Design review of a minibinder against an Opitutae nucleotidyltransferase

The starting design is an 81-residue minibinder that lays two helices against its target, a nucleotidyltransferase from Opitutae (possibly one domain of it). The structures are computed, and every outcome is a prediction about binding rather than a measurement.

Target: MLPPLTEQQIESACREFSVRQLYAFGSIATGKATPQSDVDLLVEFERDGFEGAFEQFMGFKERMEIILNRPVDLVTAKRFRNPYFQQAVEEEKKLIYAA

Starting design: DAKKILKRLKKKIKRYMKSLKELIEKAIRMIKEAAENGGDDDEKLEKIEELILIIVSGFISIEKLIIKFFKVKEEIIKKNQ

This is the structural model for those sequences.
């Protein structure tokens, strides 16, 4: 779904902003996206505590908006728990990056 | 020079404040949706908790920028005396 150059840009941004995992969800994950749809992304950052979390979040969000040339709705989670995701029936998401 | 630094700091503070307002509004919407819909509240609560942590981080960053702004302003006043 993503072109190779966009994938390289995403990987570089994820490394720069210390992303552990990045998923697409919402209309992109369900195949209902239009060219005008916002991009819903779920990210898990690698960080120790909350110092710098704002700059990390906003910087990554802005960088992804530049790369994708579309508005990004960025949601964070501290860590996904395996039993919870194994039982999630409604949550459709597609892995984009893993460190 | 110091005057350029002040201008950059002022713009950064304004940008941070605008972004924080948007994040706070998002947190309010997420809390309302979690209260109204029910269901899998643990995952939604984790996402809300993370957003609150980011917001707190943003206020701390704004405080540091404001302190730096006035330090640079004080240095300019001293030099002009």
């Amino acid at each position: 779904m993503l072109p190779p150059l966009t994938e390289q840009q995403i990987e570089s941004a994820c490394r720069e902003f210390s992303v552990r995992q990045l998923y697409a969800f919402g209309s992109i994950a369900t195949g209902k996206a239009t060219p005008q749809s916002d991009v819903d992304l779920l990210v898990e950052f690698e960080r120790d505590g909350f110092e710098g979390a704002f700059e990390q979040f906003m910087g990554f969000k802005e960088r992804m908006e530049i790369i994708l040339n579309r508005p990004v709705d960025l949601v964070t989670a501290k860590r996904f728990r395996n039993p919870y995701f194994q039982q999630a029936v409604e949550e459709e998401k597609k892995l984009i990056y893993a460190a | 020079d110091a005057k350029k630094i002040l201008k950059r700091l002022k713009k950064k503070i304004k940008r941070y404040m605008k972004s924080l307002k948007e994040l706070i509004e998002k947190a309010i919407r997420m809390i309302k949706e979690a209260a109204e819909n029910g269901g899998d509240d643990d995952e939604k609560l984790e996402k809300i908790e993370e957003l609150i942590l980011i917001i707190v981080s943003g206020f701390i960053s704004i405080e540091k920028l404001i302190i730096k702004f006035f330090k640079v302003k004080e240095e300019i006043i001293k030099k002009n005396q």

From the binder's first helix, Tyr16, Ser19, Leu20 and Leu23 cover a hydrophobic patch formed by the target's Phe54, Phe57 and Met58, while Lys26 reaches the strand at target Asp73. The second helix contributes Ile54 to the same patch and sets Ser57 against the target backbone. Its Glu50 lies beside the target's Arg47 and Lys78.

The first design combines Leu53→Ile and Ile54→Met in the second helix. Leu53 rests on target Phe50, and Ile54 on target Phe54, Phe57 and Thr76. Predicted affinity falls sharply, and the binder has no reliable placement. Both swaps keep hydrophobic character, so shape may be the problem, though neither can be singled out.

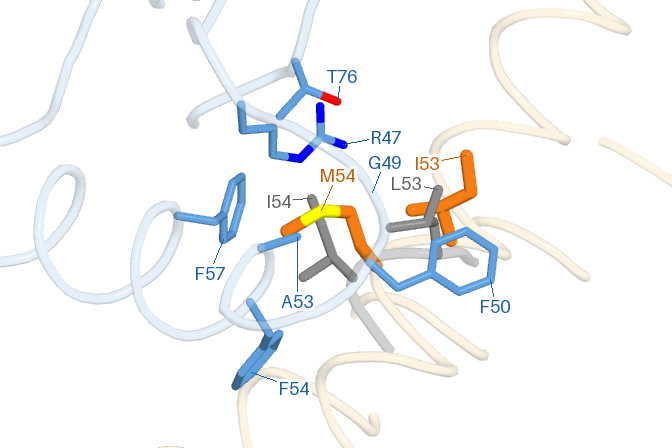
Leu53→Ile and Ile54→Met near target Phe50, Phe54, Phe57 and Thr76, with old side chains in gray, new ones in orange and target residues in blue. Here and below, any dashes link polar atoms that lie close in one sampled model; the text goes by what most predictions agree on, which may be fewer bonds.

Ser61→Ala removes a second-helix hydroxyl that hydrogen-bonds to target Glu55. Predicted binding is weaker. Alanine only grazes the glutamate, and binder Tyr16 loses its own hydrogen bond to it. The serine probably helps hold a small polar network around this carboxylate.

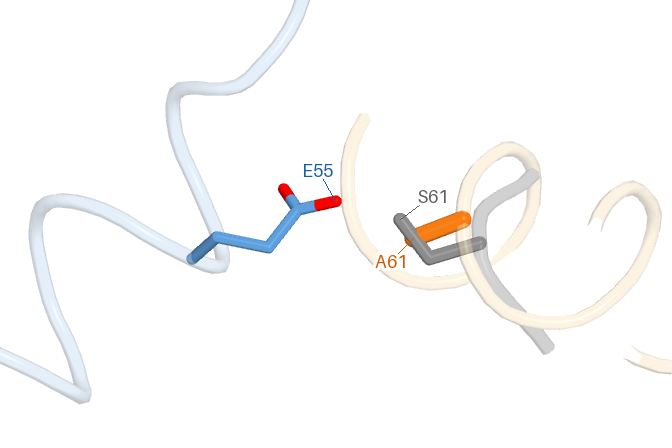
Ser61→Ala beside target Glu55.

Leu53→Arg puts a charged side chain where leucine leans on target Phe50. The swap is predicted to be neutral. Arginine keeps that contact, presumably through its aliphatic stem, but brings its charge close to target Lys78. Neighboring contacts are both gained and lost, and leucine itself appears dispensable.

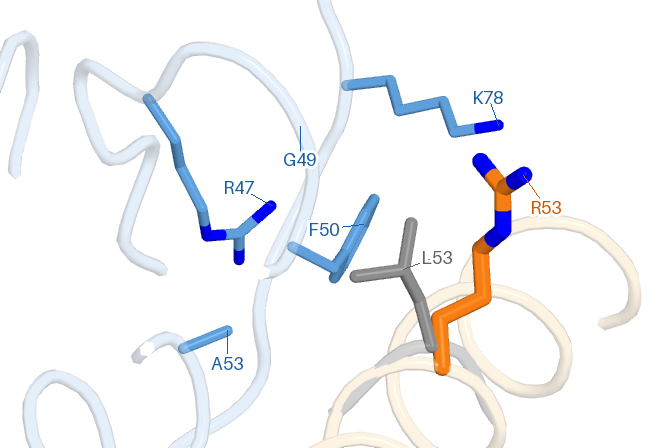
Leu53→Arg with target Arg47, Phe50 and Lys78.

Asp40→Tyr changes a binder loop residue with no steady target contact. It comes with Ser57→Asp, where serine hydrogen-bonds to the backbone of target Phe50, Ala53 and Phe54. Predicted affinity is essentially unchanged. Tyr40 makes no lasting contact either, while Asp57 bonds to the backbone of target Gly52, Ala53 and Phe54, and binder Ser61 loses its bond to target Glu55. Backbone NH groups at the start of a helix can welcome either a hydroxyl or a carboxylate, which may explain the tolerance.

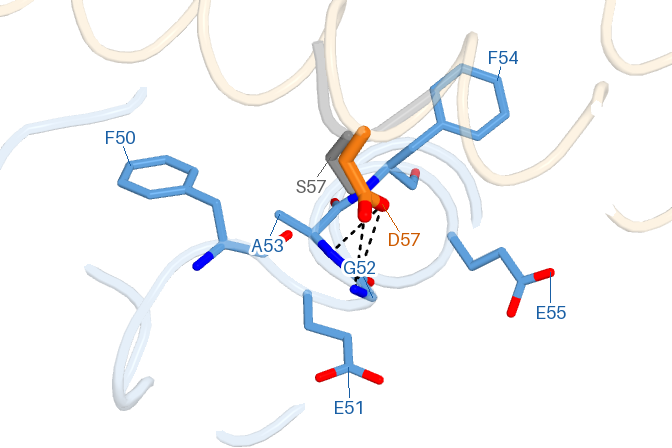
Ser57→Asp against the target stretch from Phe50 to Glu55.

The next design pairs Leu20→Tyr, in the first helix against target Phe54, with Glu50→Lys. The glutamate forms a salt bridge with target Arg47 and lies along target Thr76, Ala77 and Lys78. The modelled interaction gets weaker. Tyr20 still meets the phenylalanine, but Lys50 loses the bridge and only brushes the threonine. A positive charge between the target's arginine and lysine is a plausible cause, although the tyrosine may contribute.

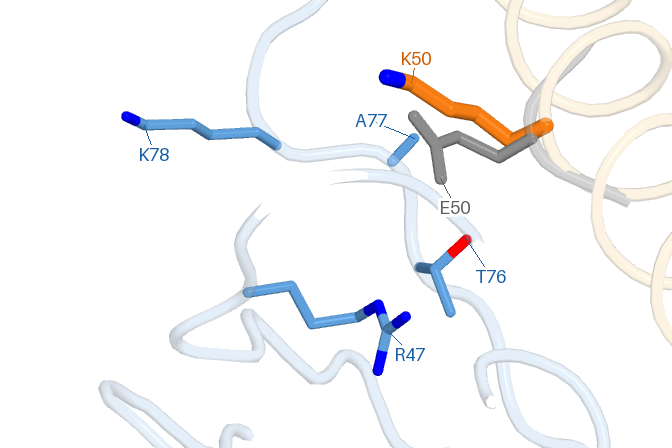
Glu50→Lys among target Arg47, Thr76, Ala77 and Lys78.

Val56→Ala trims a second-helix residue that only skims target Phe50. Predicted binding stays about level. Alanine has no steady contact, and a salt bridge appears between binder Glu49 and target Lys78. The valine seems too peripheral to matter much.

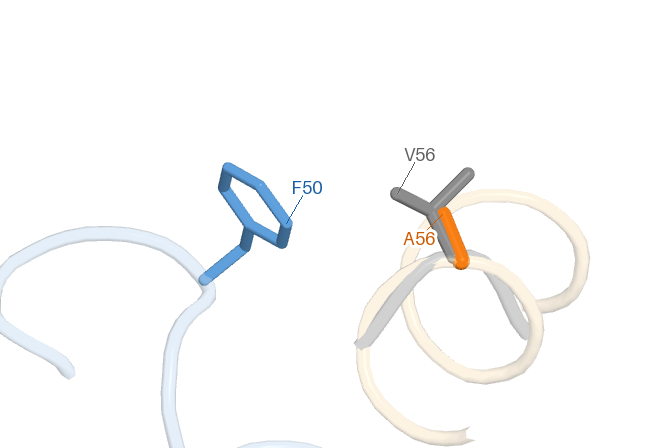
Val56→Ala near target Phe50.

Leu23→Arg replaces the leucine touching target Phe54, Phe57 and Met58, while Glu50→Ala removes the partner of target Arg47. Together they are predicted to be deleterious. Arg23 retains only Phe57 from the target's patch and hydrogen-bonds to the backbone of target Leu74, a bond that binder Lys26 loses. Ala50 still touches target Thr76 and Ala77 but cannot engage the arginine. Either the thinner hydrophobic cover or the missing polar partner could be responsible.

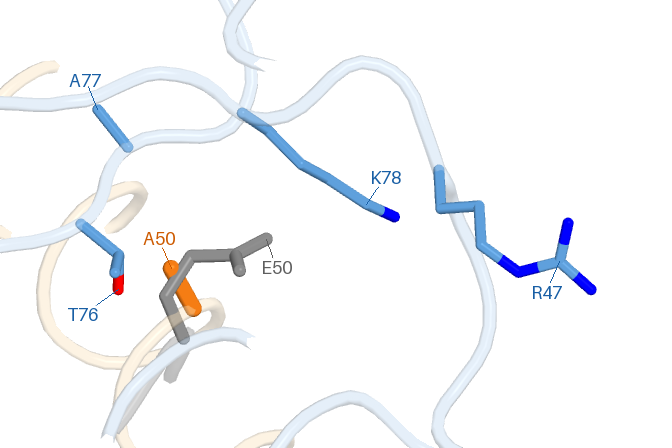
Glu50→Ala with target Arg47, Thr76, Ala77 and Lys78.

Asp40→Pro alters the binder's loop away from the interface, and Glu46→Lys reverses a second-helix charge in light contact with target Arg79 and Arg81. Predicted affinity decreases. Neither new residue holds a target contact, and binder Glu50 loses touch with target Lys78. Repulsion from this basic target loop would make sense, but an effect of the proline cannot be excluded.

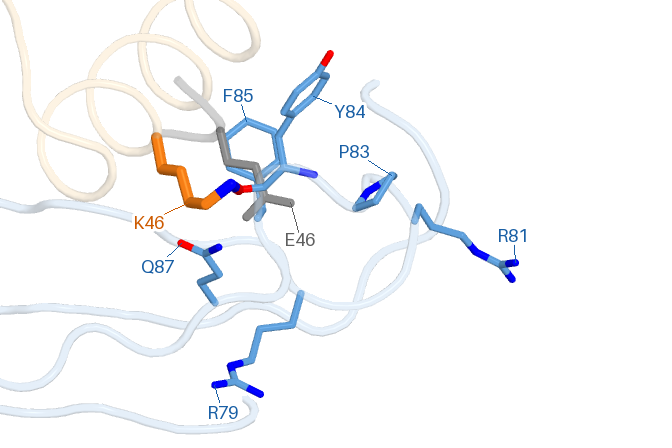
Glu46→Lys near target Arg79 and Arg81.

Glu43→Leu changes a second-helix residue that just reaches target Phe85. There is no appreciable change in predicted affinity. Leucine finds no steady contact, so a hydrophobic side chain here apparently gains nothing from the nearby ring.

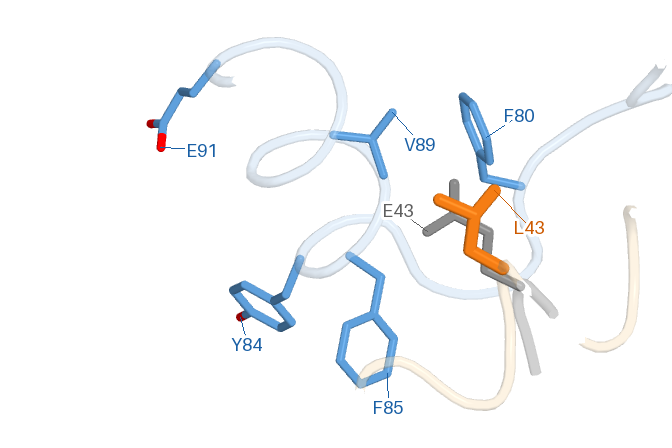
Glu43→Leu near target Phe80, Phe85 and Val89.

Glu43→Arg and Glu50→Arg reverse both the charge near target Phe85 and the one paired with target Arg47. Predicted binding is much weaker, and the complex has no dependable arrangement. Placing arginine against the target's own arginine and lysine is probably unfavorable, though the two swaps cannot be separated here.

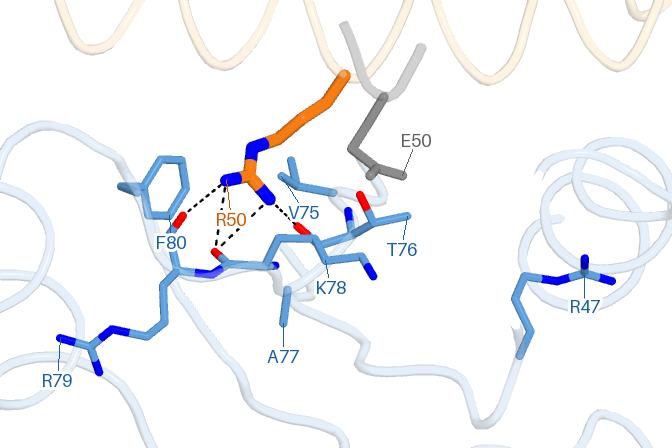
Glu50→Arg with target Arg47 and the stretch from Val75 to Phe80.

Lys26→Tyr replaces the first-helix lysine that forms a salt bridge with target Asp73 and a hydrogen bond to the backbone of target Leu74. This single swap is predicted to be strongly deleterious, leaving the binder's position uncertain. The strand likely needs a flexible, positively charged partner, and a bulky neutral ring is a poor substitute.

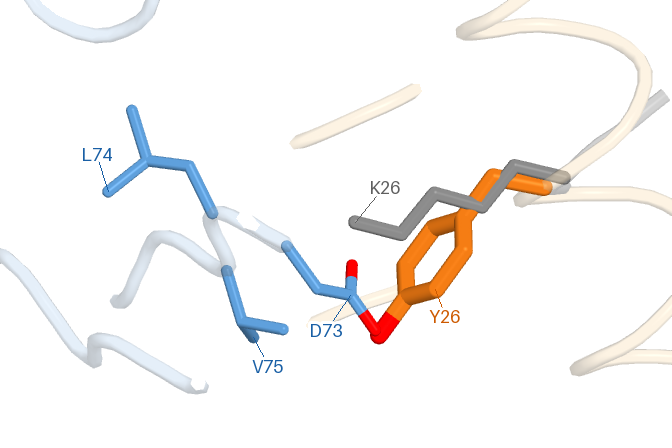
Lys26→Tyr, laid onto the earlier design's pose, beside target Asp73, Leu74 and Val75.

Glu46→Asp shortens the acid near target Arg79 and Arg81, and Leu53→Gly removes the side chain resting on target Phe50. Predicted affinity rises, and this becomes the best design so far, so both swaps carry forward. Asp46 lightly contacts target Lys78, and Gly53 hardly reaches the phenylalanine, which now meets binder Glu50 and parts from binder Ser57 and Ile60. Binder Lys64 also loses a salt bridge to target Glu51. Smaller residues may let the helix settle differently, but the contacts do not clearly explain the gain or assign it to either swap.

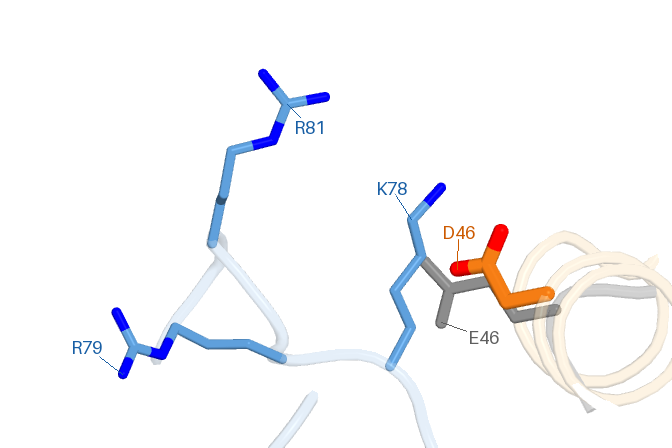
Glu46→Asp beside target Lys78, Arg79 and Arg81.

On that background, Leu20→Lys changes a contact with target Phe54, and Ser57→Met replaces the serine bonded to the backbone of target Phe50, Ala53 and Phe54. The modelled interaction gets far weaker, with no trustworthy binding mode. Lysine brings charge to a hydrophobic patch, and methionine is larger than serine and lacks its hydroxyl. Either could be disruptive.

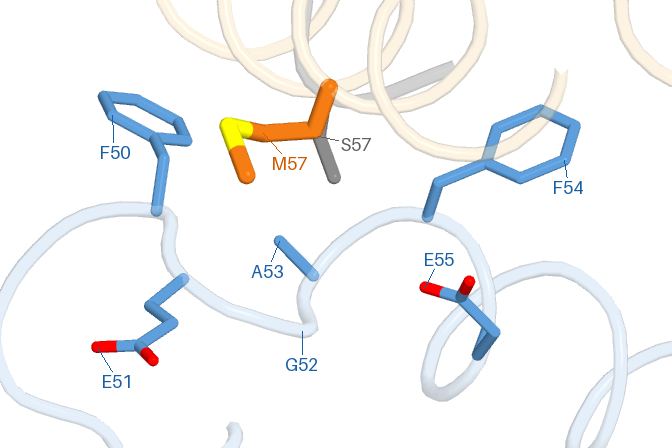
Ser57→Met against the target stretch from Phe50 to Glu55.

Glu50→Tyr replaces the acid that bridges to target Arg47 and touches target Phe50, Ala77 and Lys78. Alongside it, Gly58→Ala adds a methyl where the second helix passes close to target Phe54. Predicted affinity drops steeply, and no convincing complex forms. Both swaps add bulk, so crowding at either site is a reasonable guess.

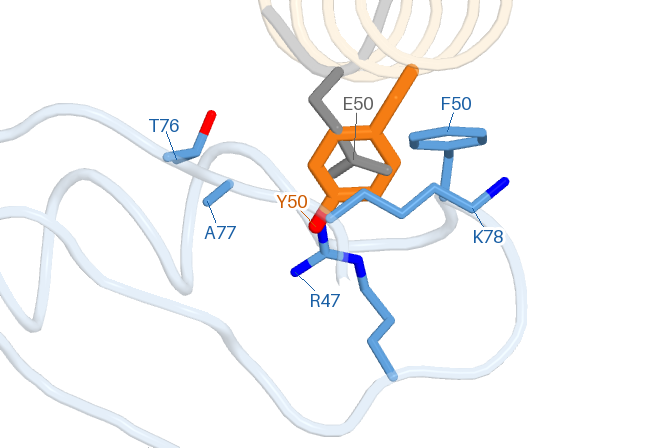
Glu50→Tyr among target Arg47, Phe50, Ala77 and Lys78.

Glu50→Gln, made alone, turns the partner of target Arg47 into an amide of similar size. It is predicted to be beneficial and is kept in the best design so far. Gln50 hydrogen-bonds to the arginine, preserves the contacts with target Phe50, Ala77 and Lys78, and adds target Thr76. Negative charge is therefore not required here. An amide may offer the right reach and polarity while costing less to bury.

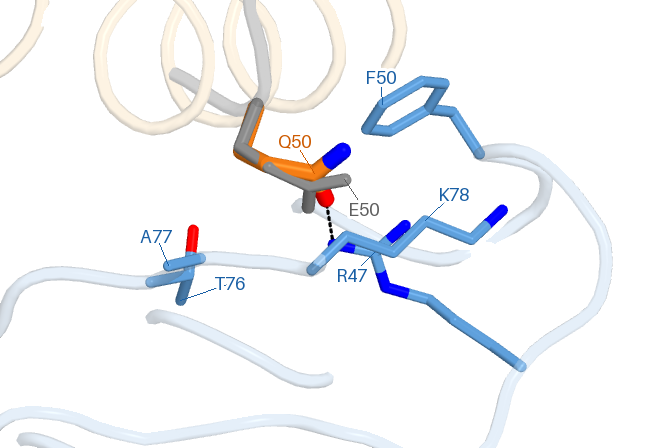
Glu50→Gln with target Arg47, Phe50, Thr76, Ala77 and Lys78.

Glu43→Lys reverses the charge of a residue now brushing target Phe85 and Val89. Predicted binding weakens, even though Lys43 forms a salt bridge with target Glu90. The contacts do not account for this result, and an added ion pair is evidently no guarantee of a predicted gain.

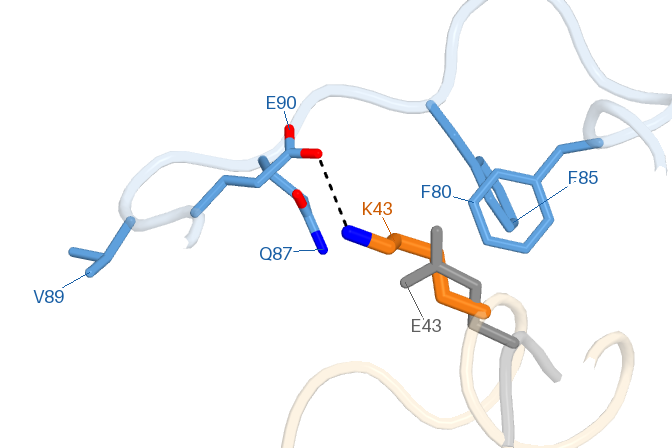
Glu43→Lys near target Phe85, Val89 and Glu90.

Leu20→Met exchanges one hydrophobic side chain for another against target Phe54. The modelled interaction is about as strong as before. Methionine keeps the contact, suggesting that this position accepts some variation in shape.

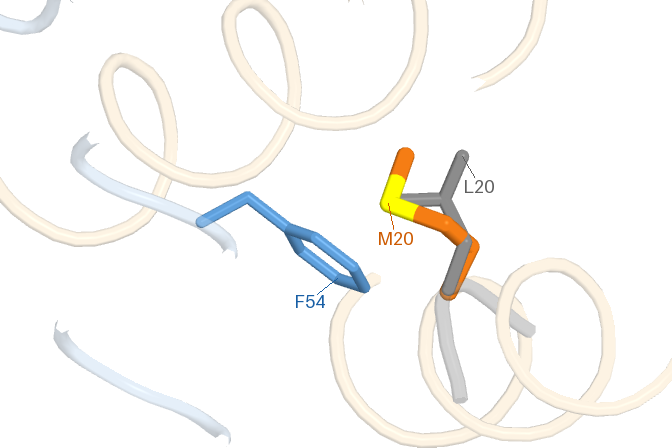
Leu20→Met against target Phe54.

Lys47→Gln neutralizes a second-helix residue lying on target Val75, and Ile54→Val shortens the one touching target Phe54 and Phe57. Predicted affinity increases, and both swaps are retained. Gln47 stays on the target's valine. Val54 keeps both rings and adds target Ala53, which binder Ser57 now also rests against. The smaller side chain may allow a closer fit, though removing the lysine's charge could also help.

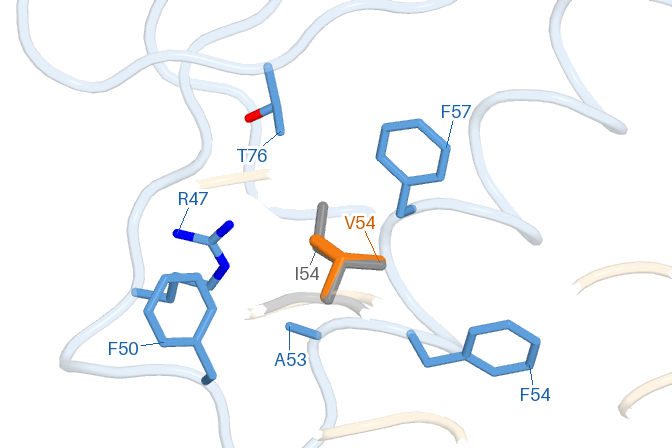
Ile54→Val with target Ala53, Phe54 and Phe57.

This is the best design overall, carrying Glu46→Asp, Lys47→Gln, Glu50→Gln, Leu53→Gly and Ile54→Val. Its predicted binding is far stronger than that of the starting design, and its interface is modelled with confidence. Here Asp46 lies along target Ala77, Lys78 and Arg79 and hydrogen-bonds to the backbone of the latter two.

Final design: DAKKILKRLKKKIKRYMKSLKELIEKAIRMIKEAAENGGDDDEKLDQIEQLIGVIVSGFISIEKLIIKFFKVKEEIIKKNQ

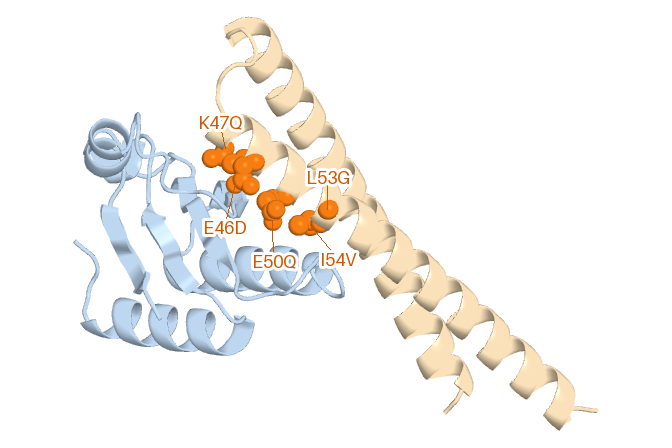
The whole final complex, with the target in pale blue, the binder in pale orange and side chains that differ from the start as orange spheres.

For this target, the predictions favor hydrophobic cover over its Phe54, Phe57 and Met58, supplied by binder Tyr16, Leu23, leucine or methionine at 20, and a compact valine at 54. Around that patch they favor specific polar partners: binder Lys26 for target Asp73, Ser61 with Tyr16 for target Glu55, and a small hydrogen-bonding residue at 57 for the target backbone. The best-supported improvement is glutamine at binder position 50, facing target Arg47. Aspartate at 46, glutamine at 47, glycine at 53 and valine at 54 are favored too, but each is tested only as part of a pair.

The predictions argue against tyrosine at binder position 26, alanine at 61 and lysine at 43. On the less certain evidence of paired swaps, they also discourage positive charge at 20 and 23 over the hydrophobic patch, positive charge at 46 and 50 near the target's basic residues, and extra bulk at 50, 57 and 58.